Q: The target is a transcriptional repressor from Flavobacteriales: MKENILKEKRLRITPFRKEVLQIFIENEHAISTQDIERSLGEHDRITLYRTIKSFINKGVIHEIVMPGDVKKMALCDPVCSHDDGLHEHNHIHFQCKKCEEVYCVEVDKLPNVKLHDFEIDEMEIQARGTCKACLKM

The starting binder is a nanobody: EVQLQASGGGLVQPGGSLRLSCAASGILSRLNLLSWYRQAPGKQREVVATIRYFDRTNYQDSVEGRFTISRDMAKNTVYLQMNSLKPEDTAVYFCNAERIVSSEDNYWGQGTQVTVSS

Predicted structure:
């Protein structure tokens, strides 16, 4: 999976890129650069920031900025090599008011929004509430 | 597909300890919300403890300080260490694994009986 993602985004496969990518795959919530550094342990900070920048520029990960929160990042939707328009990756950015975690939550159907004389190319939905983990308690 | 098997229950005296184990027959790495539930006779199943990414844990008030949830991803196993057991902890205990961001990945184990009695 890691190598396929890097190949599809035309990134040279290196052990460090695989290690960083694995952290995003294992954490299906938005994570900060500090979270990545903790998971890596000893590393070259310049190499990490260049890797993150490269992943953002190539569409491997995306930045998430919620009001009142530090910049976080998450994997872009995993997409098959060729998208034929038969699948939809529907998600929202959800901030939990109890634990403050931010998730890319899968939804069955995004809200249907029609704008008179505007064409929507892209829509980002942000929500705040109580997450699944906090609701259990 | 993941199959869960809980074990480690038994009969114990008040104040005793038990360690429950829940082994997975698949990879737990994508199942990032792991939980122990219990169901006492005549009662609804209730959550006891959860563990998620970065080993963030939460506990039901009645067990906090006495129970500890943990996991070993290398062994695909989640644990519940139960100390200072009380008769009210008597129940069938179940493990649950799910993916936080999806409704599709939600797996239950068969229960293991815990009985706390003199």

Where do they meet?

A: With each chain numbered sequentially, the nanobody covers a target loop around Glu28, a strand carrying Glu101 and Tyr103, and a helix presenting Lys132 and Lys136. All structures and binding effects here are computed, not measured.

Q: The first round makes two replacements, S35Y and R52V. Is that an upgrade over the starting design?

A: No, it's a predicted downgrade. Binder Ser35 hydrogen-bonds to target Lys136, whereas tyrosine only rests against it. In CDR2, Arg52 touches target Cys99 and Ala133 and bonds to Tyr103, while the short valine just grazes Ala133. Either loss could matter.

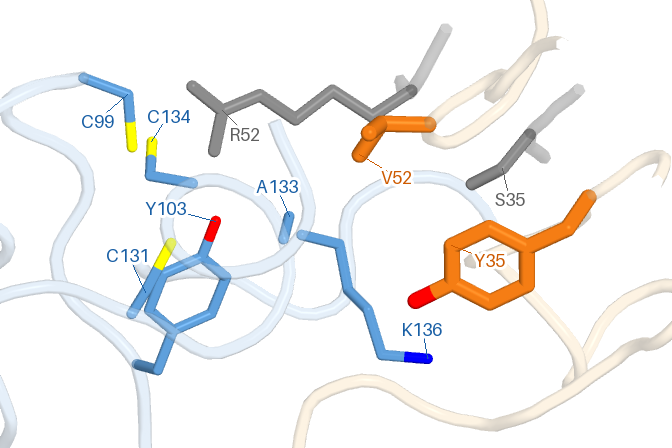
S35Y and R52V near target Cys99, Tyr103, Ala133 and Lys136, with old side chains gray, new ones orange and target residues blue. Only one of the repeated predictions is pictured each time, with dashes for its possible hydrogen bonds; the text goes by what most predictions agree on, which may be fewer bonds.

Q: Up, down or flat: how do R52I and R99Y affect binding?

A: Down, by prediction. Isoleucine cannot make binder Arg52's hydrogen bond, and tyrosine lacks the charge behind Arg99's salt bridges from CDR3 to target Glu28 and Glu106. The variant has no reliable pose, so its contacts are unknown.

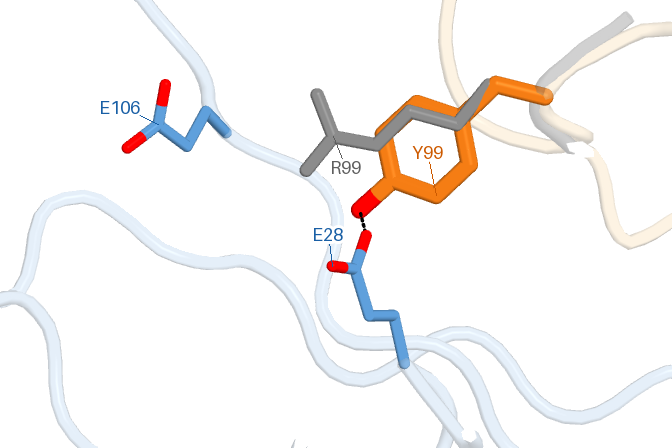
R99Y beside target Glu28 and Glu106.

Q: What's the effect of S35L with Y53R?

A: Neutral, as modelled. Leucine gives up the hydrogen bond to target Lys136. In CDR2, Arg53 loses tyrosine's bond to target Tyr103 and gains salt bridges with Asp35 and Glu101, but approaches the target's positive Lys72. Gains and losses may cancel.

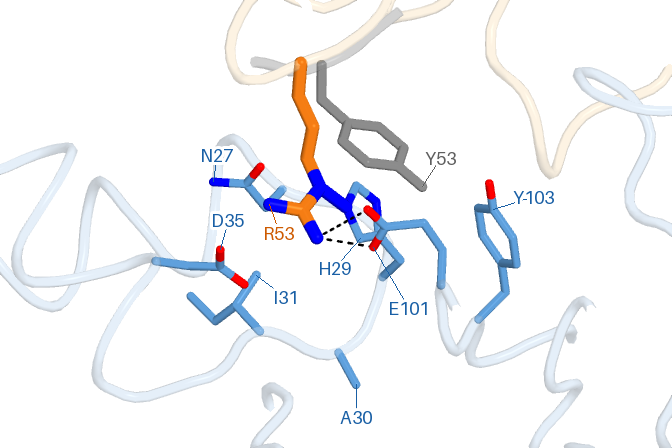
Y53R among target Asn27, His29, Asp35, Glu101 and Tyr103.

Q: What do R99S and S103P do to the interaction?

A: Nothing notable; it is predicted to hold. Binder Ser99 trades arginine's salt bridges for a hydrogen bond to target Glu28, and binder position 103 makes no steady contact either way. The starting design remains the current lead.

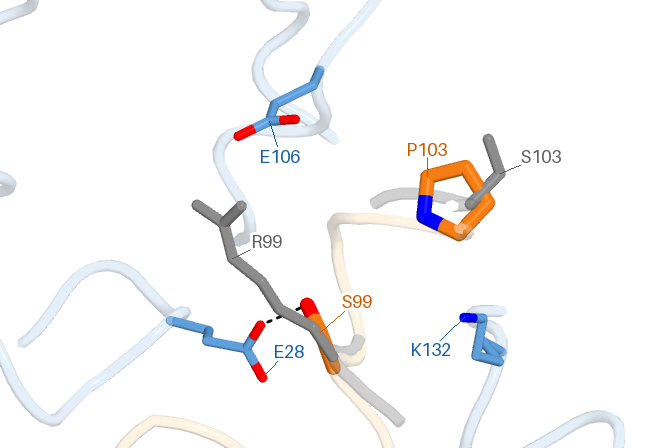
R99S and S103P with target Glu28, Glu106 and Lys132.

Q: Does R30I with E98Y improve binding, or is it a liability?

A: It's a large predicted liability. Binder Arg30 in CDR1 only brushes target Glu28, but Glu98 in CDR3 forms salt bridges with target Lys132 and Lys136. Losing that negative charge is the likelier cause, though the variant cannot be placed confidently.

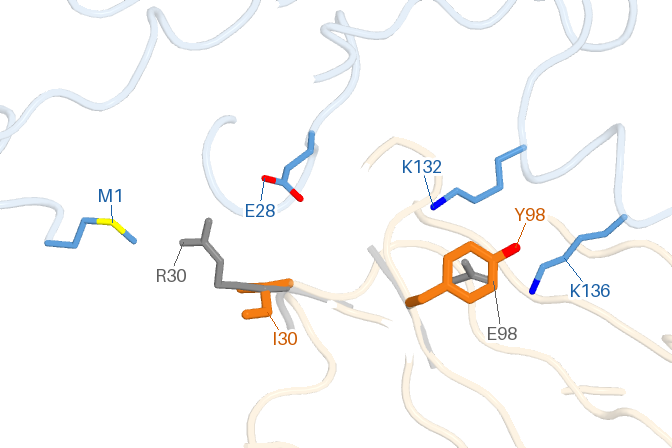
R30I and E98Y laid onto the earlier design's pose, near target Met1, Glu28, Lys132 and Lys136.

Q: Are N32H and E98M an upgrade over the current lead?

A: No, a computed downgrade, with an uncertain pose. Binder Asn32 in CDR1 scarcely reaches target Glu28, so it has little contact to lose. Methionine is long and flexible like Glu98, but has no charge to offer the target lysines.

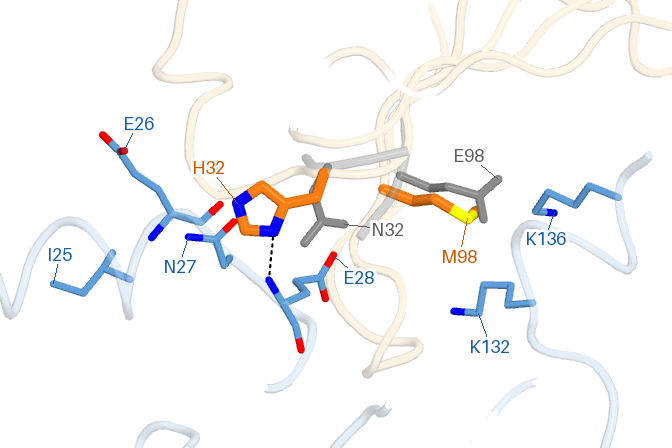
N32H and E98M with target Ile25 through Glu28, Lys132 and Lys136.

Q: Up, down or flat for N32S with Y53S?

A: Up, in the prediction, and both enter the current lead. Binder Ser32 hydrogen-bonds to target Glu28, which asparagine hardly touched. Ser53 gives up tyrosine's contacts with target His29, Glu101 and Tyr103 and bonds to Asn27. The CDR3 backbone also gains bonds to Glu28, so the smaller side chains may let this target loop settle closer.

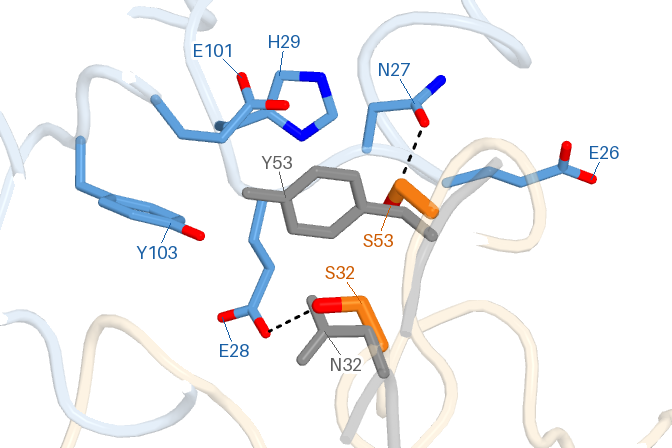
N32S and Y53S near target Asn27, Glu28, His29 and Tyr103.

Q: What's the effect of T50M and E98Y?

A: Negative, and strongly so in the prediction. In CDR2, Met50 reaches target Met137 better than threonine does. Binder Tyr98, however, lies against target Lys132 and Lys136 without glutamate's salt bridges, and Ser35 loses its bond to Lys136. Packing seems a poor substitute for charge here.

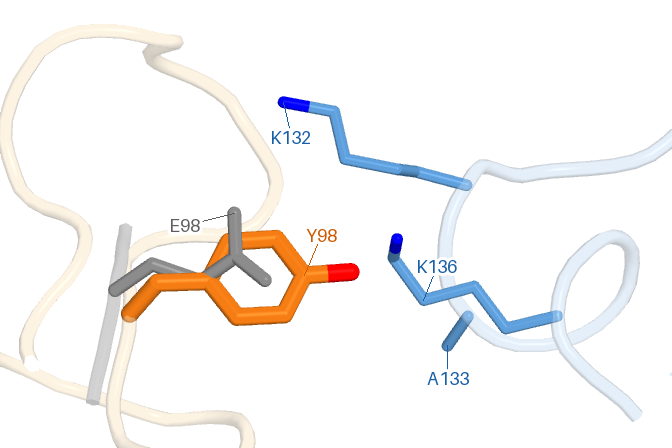
E98Y beside target Lys132, Ala133 and Lys136.

Q: What happens to the interaction with E98K and V101M?

A: It is predicted to loosen greatly. Binder Lys98 puts a positive charge where glutamate paired with the target lysines. Methionine replaces Val101, which sits against target Glu28, Tyr103 and Cys104. Repulsion is plausible, but there is no dependable pose to confirm it.

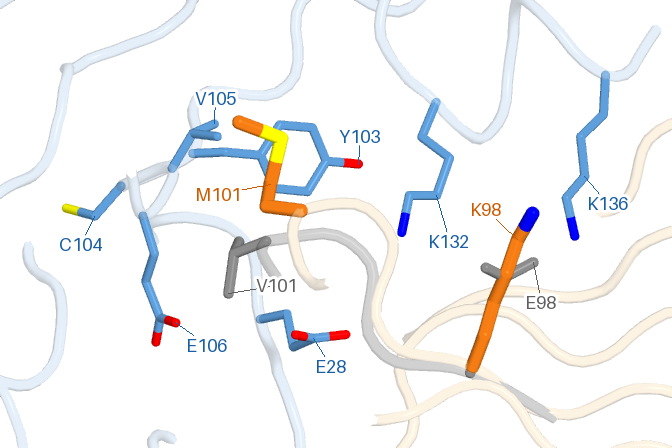
E98K and V101M laid onto the earlier design's pose, near target Glu28, Tyr103, Lys132 and Lys136.

Q: Is S29D with R99S an improvement or a liability?

A: It improves predicted binding, and both are kept. In CDR1, Ser29 touched target Glu26; aspartate hydrogen-bonds to Gln22 and contacts Ile25, despite Glu26's like charge nearby. Binder Arg30 now bonds to the target backbone at Phe24 and Ile25. Ser99 again swaps salt bridges for a hydrogen bond to target Glu28. Since R99S was part of a neutral pair earlier, the CDR1 contacts may explain the gain.

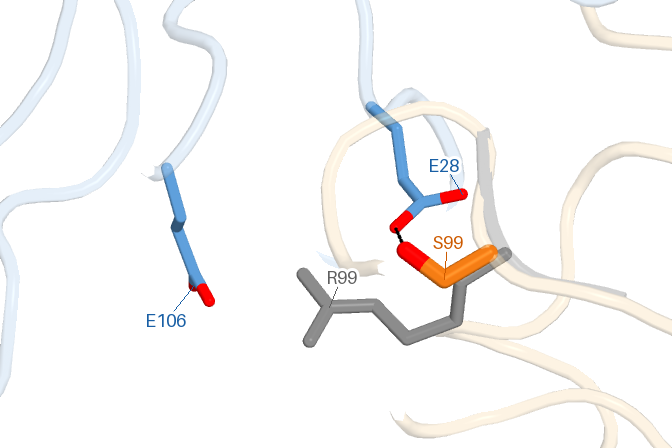
R99S beside target Glu28 and Glu106.

Q: Would S32L and V101L be an upgrade?

A: No, they are an expected downgrade. Binder Leu32 touches target Glu26 through Glu28 but loses serine's hydrogen bonds. Leu101 gains a backbone bond to target Glu28 while losing valine's contacts with Cys104 and Glu106. Binder Arg30's bonds to target Phe24 and Ile25 also go, suggesting that CDR1 is displaced.

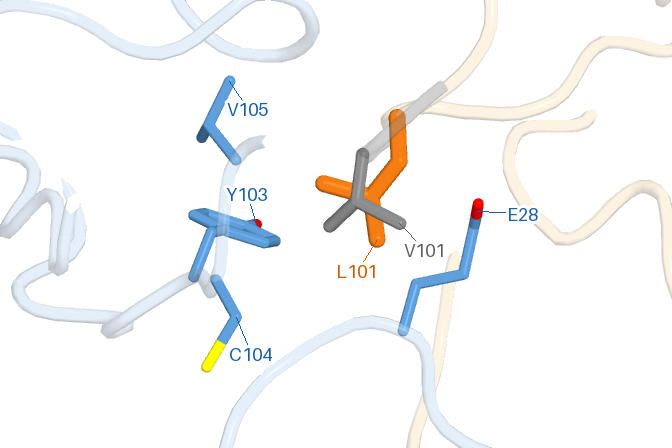
V101L with target Glu28, Tyr103, Cys104 and Val105.

Q: Does binding go up, down or stay flat with F54S and V101I?

A: Up, as computed, making this the current lead. In CDR2, Ser54 largely gives up phenylalanine's packing on target Asn27, His29 and Asp35. Binder Ile101 keeps target Glu28 and Tyr103 but loses Cys104 and Glu106. These local losses don't explain the gain, although binder Arg30 adds contacts with target Ile25 and Glu28.

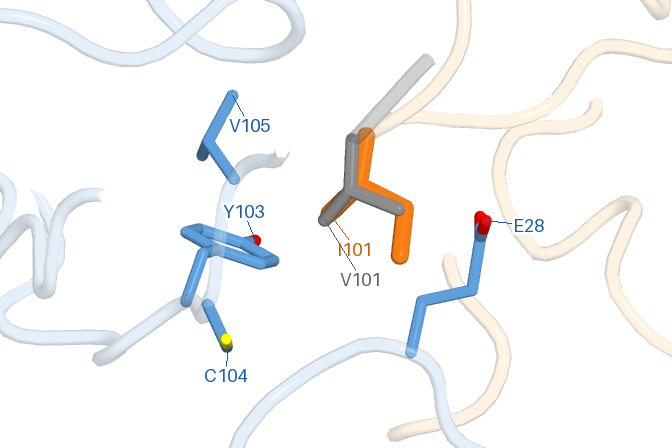
V101I with target Glu28, Tyr103, Cys104 and Val105.

Q: What's the effect of S32N and S99R, which restore two starting residues?

A: Negative, by a large predicted margin. Binder Asn32 keeps a hydrogen bond to target Glu28 but loses serine's packing and backbone bond. Arg99 regains a salt bridge to Glu28, yet binder Asp29 loses target Gln22 and Ile25. The current lead's fit may depend on small residues around that glutamate.

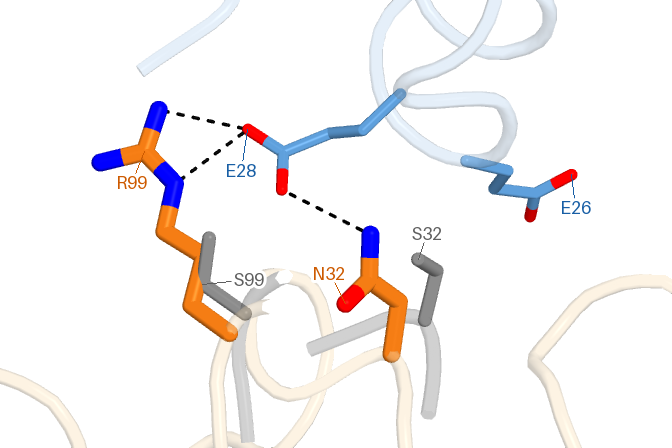
S32N and S99R near target Glu26 and Glu28.

Q: What do T50I and E98H do to the interaction?

A: They loosen it sharply in the prediction, leaving no trustworthy pose. Binder Thr50 had rested on target Met137. Histidine cannot supply Glu98's negative charge to the target lysines, a loss shared by every replacement tried there.

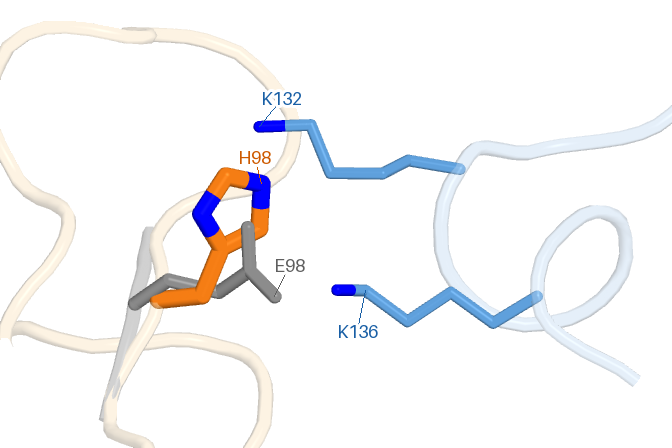
E98H laid onto the earlier design's pose, beside target Lys132 and Lys136.

Q: Do S53R and S99D help binding, or are they a liability?

A: A liability, as modelled. Binder Arg53 exchanges serine's bonds to target Glu26 and Asn27 for packing on Glu26 and a backbone bond to Glu28. Asp99 loses serine's bond to target Glu28, plausibly because the two acids repel.

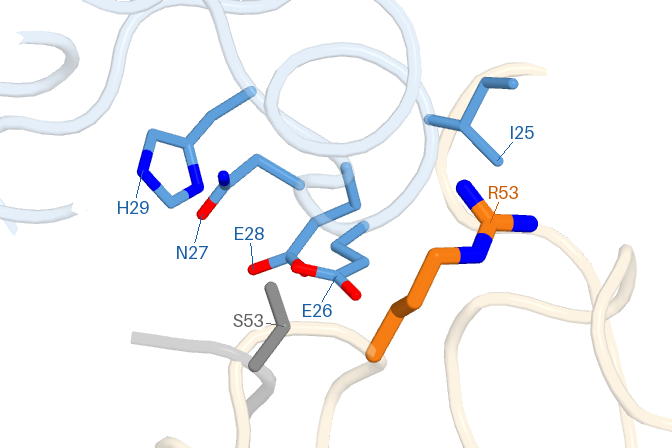
S53R along target Ile25 through His29.

Q: Is R56Y with S99D an upgrade?

A: No, it's a steep predicted downgrade. In CDR2, Arg56 bonds to the backbone of target Cys99 and forms a salt bridge with Glu101. Tyrosine removes that charge, while Asp99 adds an acid where serine met target Glu28. The new contacts are too uncertain to describe.

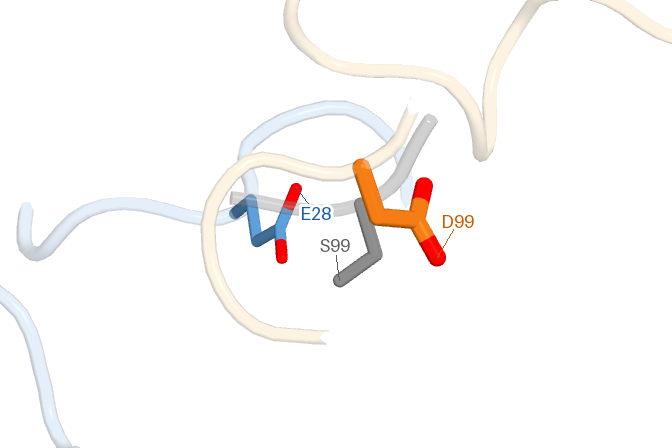
S99D beside target Glu28.

Q: And R56Y with S99T: up, down or flat?

A: Down, by prediction. Binder Tyr56 still touches target Cys99 but loses arginine's hydrogen bond and salt bridge. Thr99 touches target Glu28 without serine's hydrogen bond. The drop is smaller than in the previous round, so alongside Tyr56, threonine appears better tolerated than aspartate.

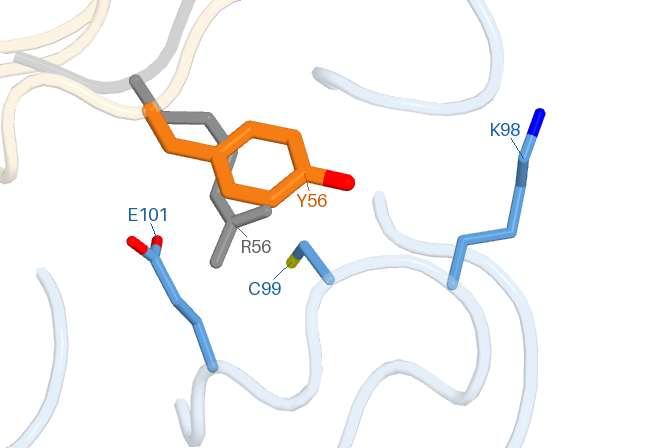
R56Y near target Lys98, Cys99 and Glu101.

Q: Which design comes out best overall?

A: The one carrying S29D, N32S, Y53S, F54S, R99S and V101I. It is predicted to bind far better than the start, with a confidently modelled interface: EVQLQASGGGLVQPGGSLRLSCAASGILDRLSLLSWYRQAPGKQREVVATIRSSDRTNYQDSVEGRFTISRDMAKNTVYLQMNSLKPEDTAVYFCNAESIISSEDNYWGQGTQVTVSS

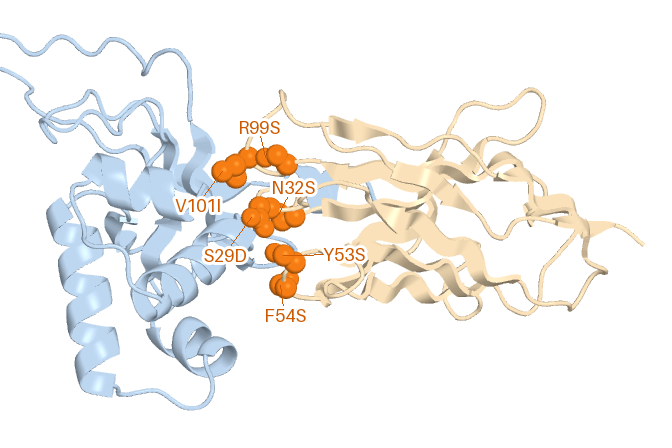
The final complex, with the target pale blue, the binder pale orange and side chains that differ from the start as orange spheres.

Q: So what does this target want from a binder?

A: The predictions favor matching charges in two places: binder Glu98 against target Lys132 and Lys136, and binder Arg56 against target Glu101. Around the target's Glu28 loop they favor small hydrogen-bonding side chains, with serine at binder positions 32, 53 and 99. Binder Asp29 and Arg30 hold the target helix from Gln22 to Ile25, while Arg52 bonds to target Tyr103 and the hydrophobic Ile100 and Ile101 lie against it.

Because the replacements come in pairs, individual roles remain inferences. Still, the predictions argue against removing the charge at binder position 98, giving up Arg52 or Arg56, putting a bulky residue at 32, or placing an acid at 99.